# A minibinder against a Verrucomicrobiales acyl-CoA thioester hydrolase

The target hydrolase: MSDGASPSPQPPSPRYTGTIRVYYFDTDAGGVVHNVAYLRMIEVVRTDLAANLGWTMKEMADTGIVPVVARTEIDYLKPARLGDDLRIEGRLVSFEKIRFHLEFEIFRASDGVLLTRCRQTMVTVNIASGRPQPVLKRWVETFPDLISR

The starting binder, 72 residues long: MAEVIIEVYRRPSLGIIEVVIEDPEGRIKSIFINDNETPEDVDEFVRRHGRRLEVPSRPGEEEAVELRIPVR

In silico complex, binder last:
Amino acid sequence: MSDGASPSPQPPSPRYTGTIRVYYFDTDAGGVVHNVAYLRMIEVVRTDLAANLGWTMKEMADTGIVPVVARTEIDYLKPARLGDDLRIEGRLVSFEKIRFHLEFEIFRASDGVLLTRCRQTMVTVNIASGRPQPVLKRWVETFPDLISR
Amino acid sequence: MAEVIIEVYRRPSLGIIEVVIEDPEGRIKSIFINDNETPEDVDEFVRRHGRRLEVPSRPGEEEAVELRIPVR
Repeated sequence: MSDGASPSPQPPSPRYTGTIRVYYFDTDAGGVVHNVAYLRMIEVVRTDLAANLGWTMKEMADTGIVPVVARTEIDYLKPARLGDDLRIEGRLVSFEKIRFHLEFEIFRASDGVLLTRCRQTMVTVNIASGRPQPVLKRWVETFPDLISR
Repeated sequence: MAEVIIEVYRRPSLGIIEVVIEDPEGRIKSIFINDNETPEDVDEFVRRHGRRLEVPSRPGEEEAVELRIPVR
């Protein structure tokens, strides 16, 4: 690890919360966020969650080991609309040898109302070979209570 | 009587299949999976039992297929 001057004073955390504003390109003609747009918003928060888990974009680039989405499930409870600020809470729920499971909850920031729930099944993959790889070793050490199976 | 409505959208520009599920109470969820990982038997089931929808496609979408599943 070559960046010993890291600005991360907190211990590793299996949670991350981000804020994303809804723009025109996220919405249909009625100003409601369309289903596919959630994938981008979740990816932003997921990327920062991974960094909190010790899996930065630099680490991915250096090792060639990356997360790949196998499945995304989204429950649309209430619509998000153009101009809303969305508070997106993401967490690592559990992991196995090569798979890990994430959950995201999306709140309207203005009033704290839960709008959307999301669950993702992820696979750890080597880019060059396309083969599954074990999850980060430090997760086993840091989050033993999240091991499933 | 009551039905679960399932719409299957192929989204080639994103490399995914979206399965939109509406329960009898009108609650809606999506499941997104990679289109190159769809089991052949699932793909055949959708084609055999689905009805093609005449809804306009969004950019990057192909035709949708609707399934209506009676609940007990």

The site combines a helical patch of the target (Asn35, Val36, Leu39) with strand residues Val69 to Tyr76 and Arg119. The binder's third strand lies alongside, with its Ile28, Ser30 and Phe32 making backbone hydrogen bonds to target Tyr76, Ile74 and Thr72, respectively.

Nothing here has been assayed: all structures and effects on binding are model predictions. Each variant is built on, and compared with, the best design so far, called the incumbent.

## S30G

Binder Ser30 hydrogen-bonds to target Asn35 and Tyr76 and rests against that tyrosine. With S30G in place, the target is predicted to be engaged far worse than by the starting design, and no reliable binding pose emerges. Glycine gives up the hydroxyl and probably makes the pairing strand more flexible too.

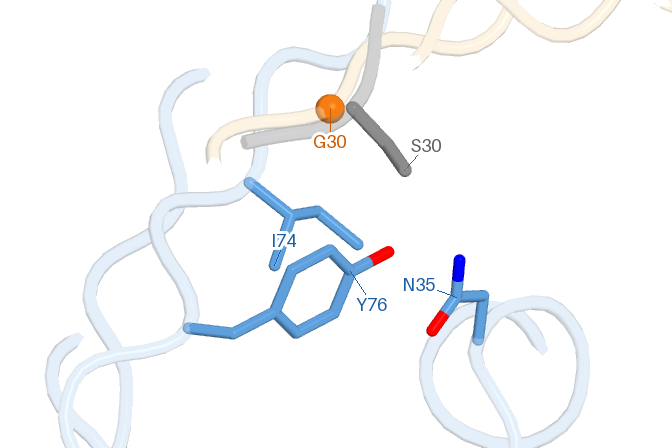
S30G overlaid on the earlier pose near target Asn35, Ile74 and Tyr76, with the old side chain gray, the new one orange and target residues blue. In every panel, a dashed line is a polar contact in that particular model; the text counts only contacts that most of the models share.

## F32T

The ring of binder Phe32 sits among target Asn35, Val36, Leu39, Thr72 and Ile74. By the model's reckoning, F32T is a far weaker binder than the incumbent, with no dependable placement. Threonine suits a strand, but is presumably too small and polar to fill this largely hydrophobic space.

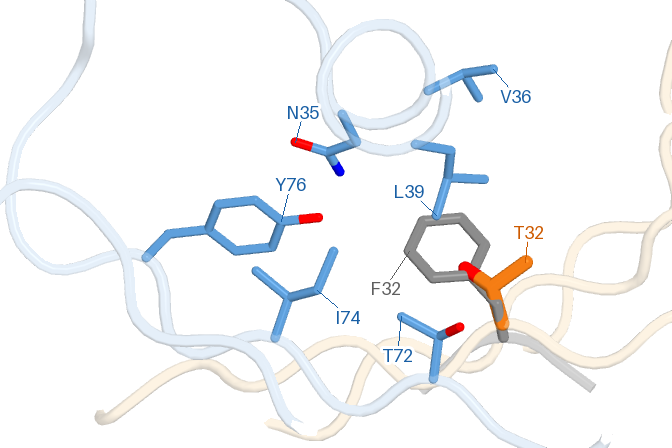
F32T with target Asn35, Val36, Leu39, Thr72, Ile74 and Tyr76.

## L14N/E18D/I31V/E37D

In the binder, Leu14 grazes target Val36, Glu18 hydrogen-bonds to target Asn35, Ile31 lies against target Arg71 and Glu73, and Glu37 has no steady partner. What these mutations produce is much weaker predicted binding and an uncertain pose. Shorter side chains at 18 and 31 may fall short of their partners, but no single change can be blamed.

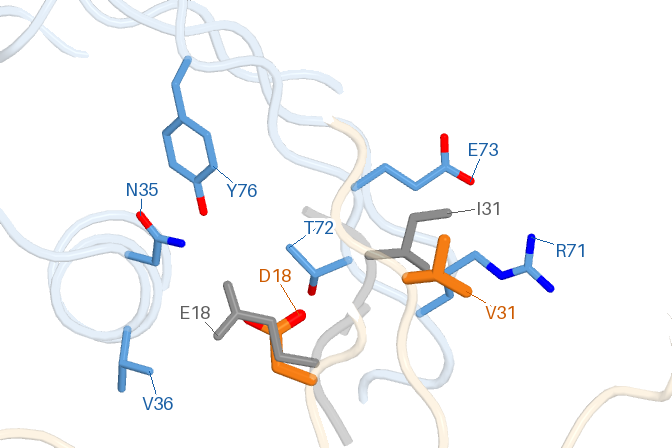
E18D and I31V overlaid on the earlier pose near target Asn35, Arg71 and Glu73.

## I33M

Binder Ile33, on the pairing strand, only brushes target Ala70 and Arg71. Relative to the incumbent, I33M strengthens the modelled association and is carried forward. The methionine itself just skims target Ala70, while binder Lys29 no longer sits close to the like charge of target Arg119. Less repulsion may help, though the local contacts do not explain the gain.

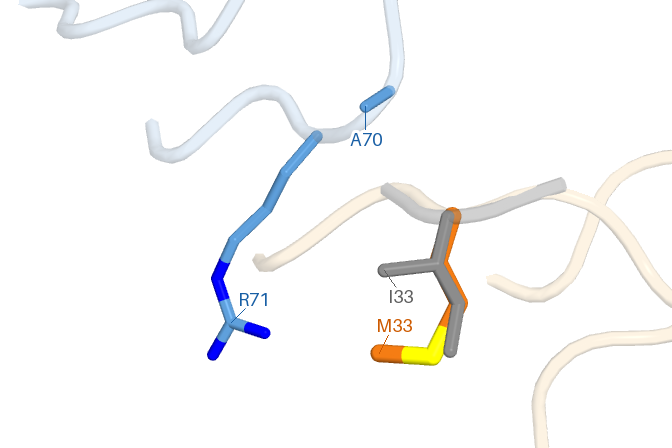
I33M beside target Ala70 and Arg71.

## R51Y

Binder Arg51 lies in a loop without steady target contact. Taken alone on the I33M design, R51Y is expected to bind far less tightly, and the model cannot place it with confidence. No direct interaction is lost, so the contacts offer no explanation.

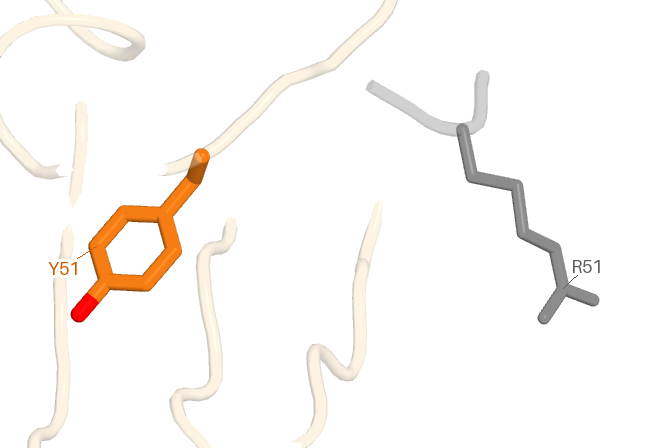
R51Y overlaid on the earlier pose, with no target residue close enough to draw.

## R11H

Binder Arg11, on the first strand, leans against target Val36. With R11H, the modelled complex seems about as tightly bound, and the incumbent stays. Histidine keeps the contact, suggesting that the valine needs a neighboring surface rather than a positive charge.

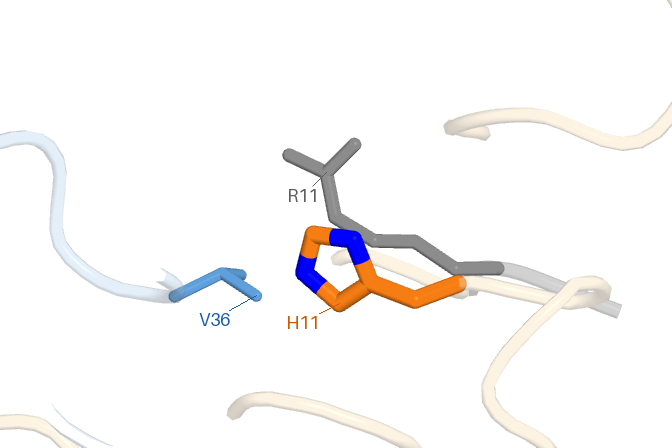
R11H beside target Val36.

## F32H

In the incumbent, binder Phe32 contacts target Asn35, Leu39, Thr72 and Ile74. With F32H in place, predicted engagement is far worse, and the pose is unresolved. Histidine retains a flat ring, but a smaller one whose polar nitrogens are probably costly to bury beside leucine and isoleucine.

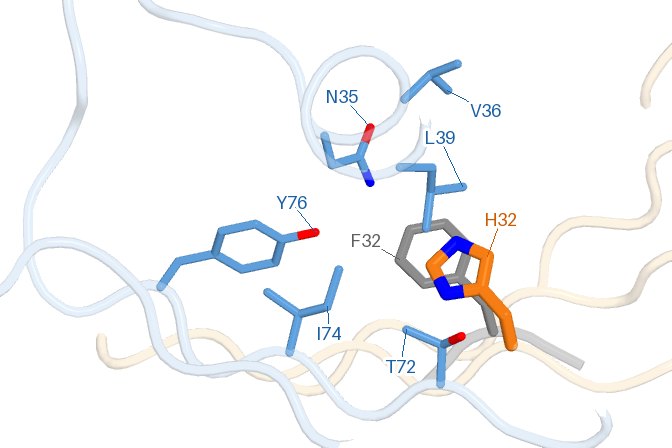
F32H with target Asn35, Val36, Leu39, Thr72, Ile74 and Tyr76.

## R11F

Here phenylalanine replaces binder Arg11, the neighbor of target Val36. By the model's reckoning, R11F is about as good a binder as the incumbent, and it is not adopted. The ring also lies against the valine, so extra hydrophobicity appears to buy little here.

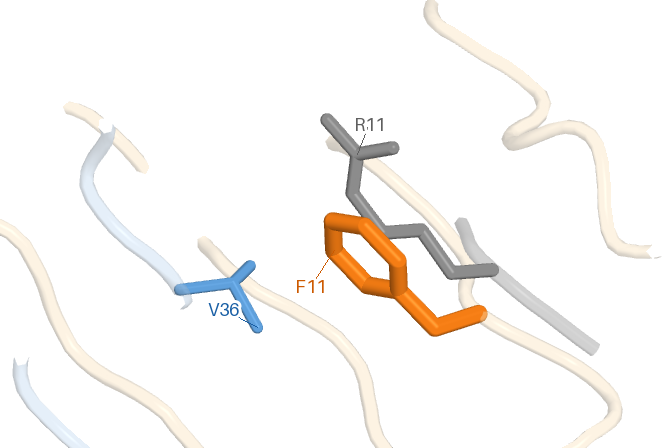
R11F beside target Val36.

## K29V

Binder Lys29, on the pairing strand, rests against target Asp75. What K29V produces is much weaker computed binding, without a trustworthy pose. Valine favors strands, so the likelier problem is losing a long, positive side chain near the target's acidic Asp75 and Glu73.

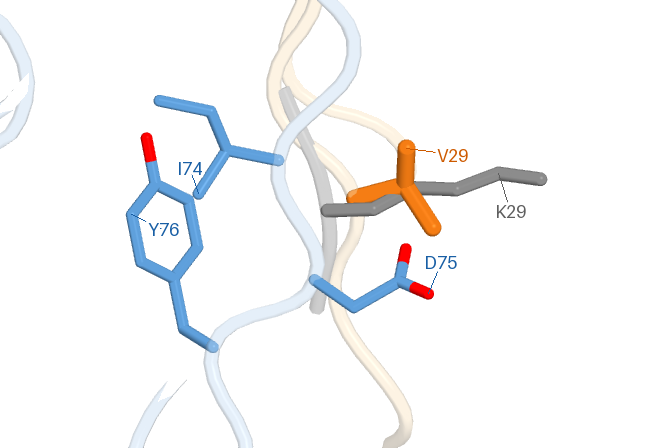
K29V overlaid on the earlier pose near target Ile74, Asp75 and Tyr76.

## F32V

This mutation puts valine in place of binder Phe32, amid target Asn35, Leu39, Thr72 and Ile74. Relative to the incumbent, F32V greatly weakens the predicted association and leaves the placement in doubt. Hydrophobicity alone is apparently not enough, since valine lacks the ring's reach and breadth.

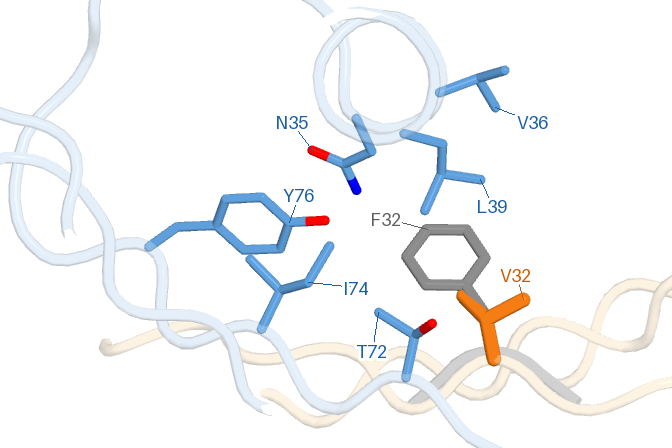
F32V with target Asn35, Val36, Leu39, Thr72, Ile74 and Tyr76.

## E7R/R11H/I16L/L67V

Binder Arg11 contacts target Val36 and binder Ile16 grazes target Leu39, while the binder's Glu7 and Leu67 have no steady target partners. Taken together, these mutations are expected to give tighter binding, and all four join I33M in the incumbent.

His11 and Leu16 touch the same target residues only lightly, Arg7 and Val67 stay out of the interface, and binder Lys29 loses its contact with target Asp75. None of this explains the gain. R11H alone was neutral, which points to the other changes or the combination.

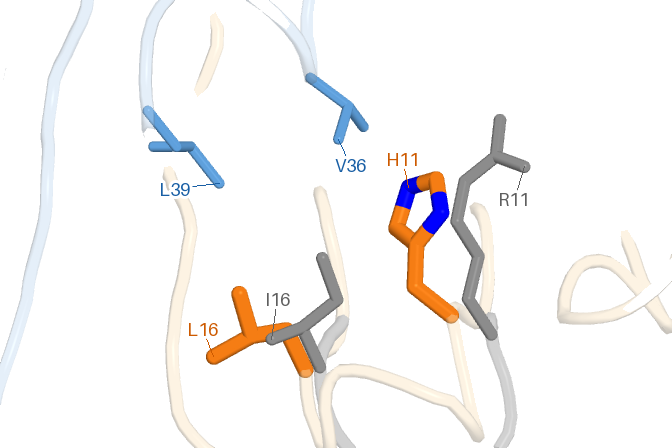
R11H and I16L beside target Val36 and Leu39.

## H11Y/M33A/A64T/V67L

Binder His11 brushes target Val36, and binder Met33 brushes target Ala70 and Arg71. The binder's Ala64 and Val67 make no steady target contact. With these mutations, the modelled complex seems more loosely bound, so the incumbent stands.

Tyr11 lies more fully against target Val36 and binder Glu18 settles against target Asn35. However, binder Leu14 loses its contact with the valine, and Ala33 reaches only target Ala70. Those losses may outweigh the gains, though the four effects cannot be separated.

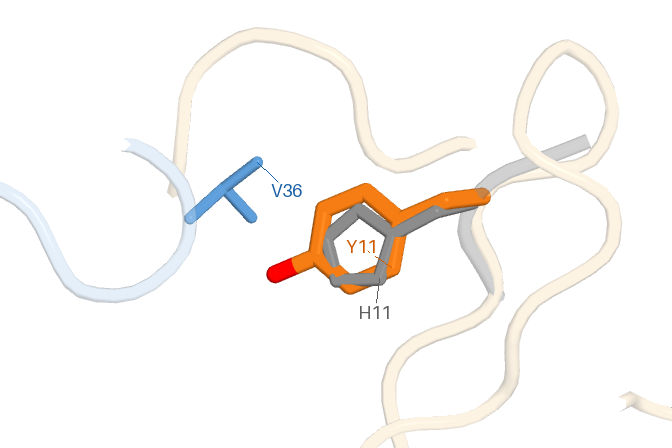
H11Y beside target Val36.

## L14I/E18M/I31M/M33I

Binder Leu14 rests on target Val36, and binder Glu18 hydrogen-bonds to target Asn35. The binder's Ile31 contacts target Arg71 and Glu73, and its Met33 skims target Ala70 and Arg71. With this set in place, the target is predicted to be engaged far worse, with no convincing pose. Methionine cannot reproduce the carboxylate's hydrogen bonding, and M33I undoes an earlier gain, but any of the changes could contribute.

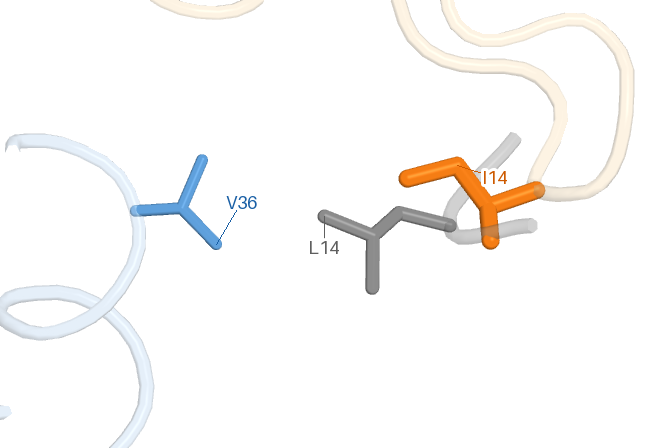
L14I overlaid on the earlier pose near target Val36.

## I31A

Binder Ile31 lies against target Arg71 and Glu73. By the model's reckoning, I31A is a far weaker binder, and its position on the target is uncertain. Charged residues have aliphatic stems that isoleucine can cover. Alanine probably leaves them bare, and it is also a poorer strand former.

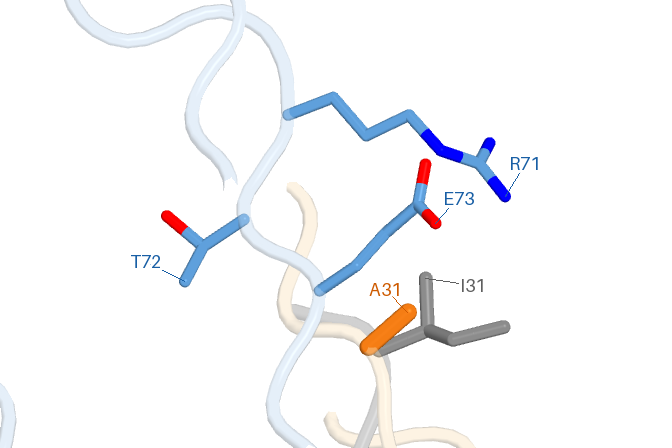
I31A opposite target Arg71, Thr72 and Glu73.

## S30L

This variant puts leucine at binder Ser30, the hydrogen-bond partner of target Asn35 and Tyr76. What S30L produces is much weaker predicted binding, with no settled pose. Leucine may crowd the site, but it shares with glycine the loss of the hydroxyl, which is the simplest reading of both results.

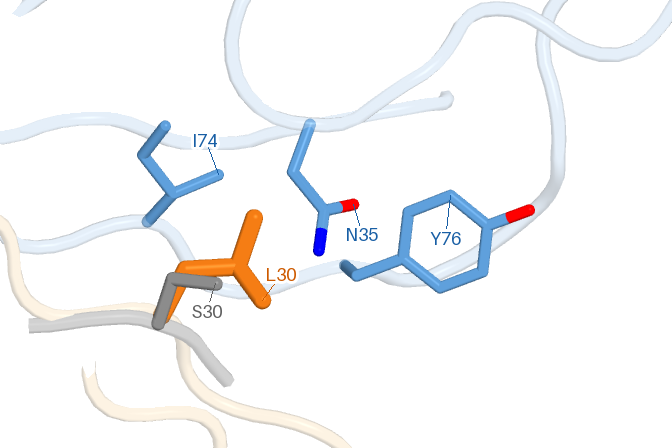
S30L with target Asn35, Ile74 and Tyr76.

## L14V

Binder Leu14 reaches from a loop to target Val36. Relative to the incumbent, L14V weakens the modelled association and is dropped. Valine makes no steady target contact, so being one carbon shorter seems enough to open a gap.

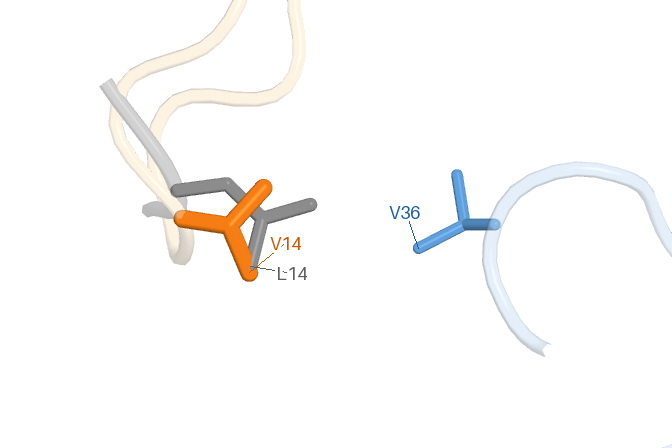
L14V near target Val36.

## R51Y with E7R/R11H/I16L/I33M/L67V

Binder Arg51 still has no steady target contact, but the incumbent now carries E7R/R11H/I16L/L67V as well as I33M. Added alone to this background, R51Y is expected to bind far more tightly, and it becomes the incumbent.

Tyr51 makes no steady target contact either. Instead, binder Met33 now lies firmly against target Arg71, and binder Asp41, in the first helix, forms a salt bridge with that arginine. An indirect adjustment of the binder's fold or seating is plausible. The same mutation was strongly unfavorable earlier, so its predicted effect depends on the surrounding sequence.

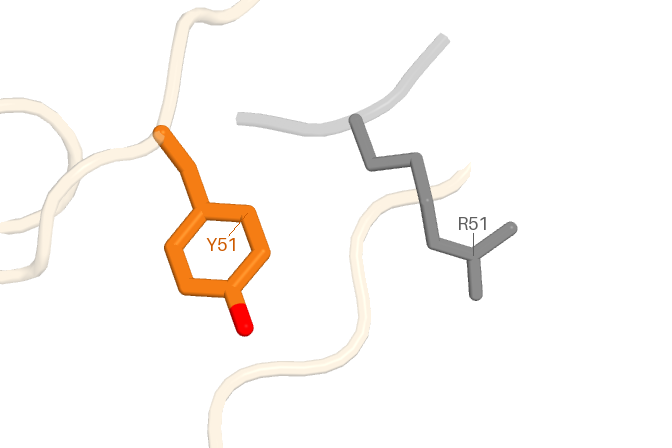
R51Y with the old binder overlaid on the new pose and no target residue close enough to draw.

## L16P/F32D/M33L/N34K

Binder Leu16 grazes target Leu39, binder Phe32 fills its site between the target's helix and strand, and binder Met33 contacts target Arg71. The binder's Asn34 touches target Val69 and shares a backbone hydrogen bond with target Ala70. With these mutations, the modelled complex seems far more loosely bound and has no reliable geometry. A carboxylate in a hydrophobic site and a proline in a strand are both suspects, though neither is isolated.

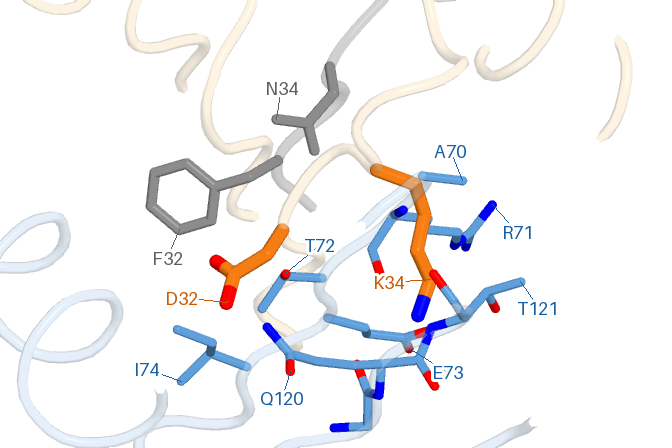
F32D and N34K overlaid on the earlier pose near target Ala70, Arg71, Thr72 and Ile74.

## L14W/F32M/M33W/P39E

Binder Leu14 contacts target Val36, and binder Phe32 sits among target Asn35, Val36, Leu39, Thr72 and Ile74. The binder's Met33 lies against target Arg71, which binder Pro39 also brushes. With this set in place, predicted engagement is far worse, and the model finds no dependable pose. Methionine lacks the flat ring and the tryptophans may be too bulky, but the causes remain entangled.

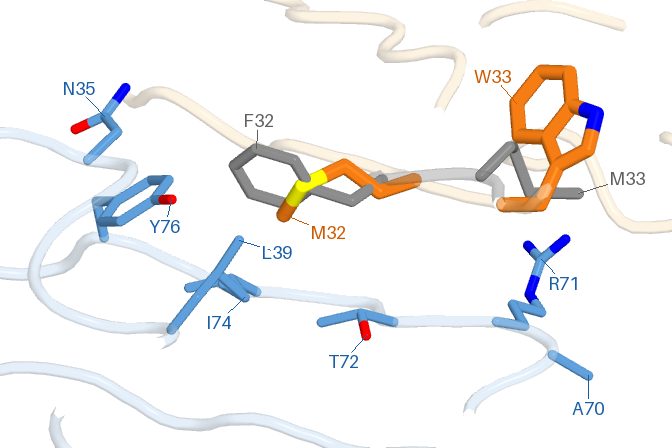
F32M and M33W with target Asn35, Leu39, Ala70, Arg71, Thr72 and Ile74.

## The resulting design

The best design overall is E7R/R11H/I16L/I33M/R51Y/L67V: MAEVIIRVYRHPSLGLIEVVIEDPEGRIKSIFMNDNETPEDVDEFVRRHGYRLEVPSRPGEEEAVEVRIPVR

It is predicted to bind far better than the start, with a confidently modelled interface. The original strand pairing survives, extended by the backbone bond from binder Asn34 to target Ala70. Binder Lys29 now forms a salt bridge with target Glu73, although it is again close to target Arg119.

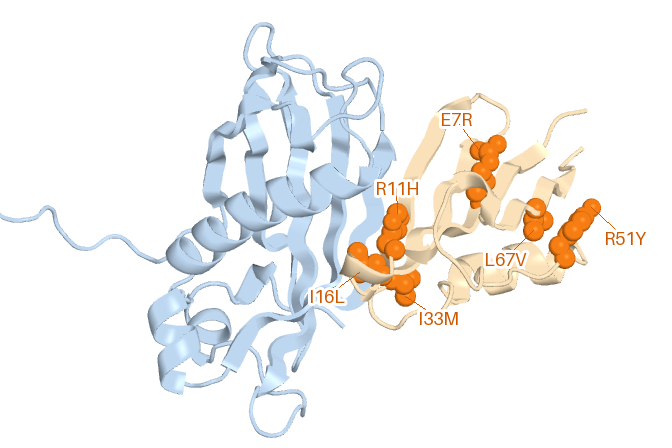
The whole final complex, with the target pale blue, the binder pale orange and side chains that differ from the start as orange spheres.

## What this target wants from a binder

The predictions favor a binder strand paired along target Ala70 to Tyr76, with positions 29 to 32 carrying the interface. Position 32 wants a large nonpolar ring against target Leu39 and Ile74, and position 30 a small hydroxyl side chain for target Asn35 and Tyr76. Isoleucine at 31 covers target Arg71 and Glu73, while a long, positive lysine at 29 suits the nearby acids.

Around this core, the models favor leucine at 14 to reach target Val36, and methionine at 33 with Asp41 to engage target Arg71. Binder Glu18 retains its hydrogen bond to target Asn35, though it was never changed alone. Position 11 tolerates arginine, histidine or phenylalanine.

The changes to avoid, on these predictions, are shrinking the side chains at 14, 29, 31 or 32, making 32 polar, and removing the hydroxyl at 30. Positions outside the interface also need care: tyrosine at 51 is favored only alongside E7R/R11H/I16L/L67V, so such mutations should be judged in the sequence that will carry them.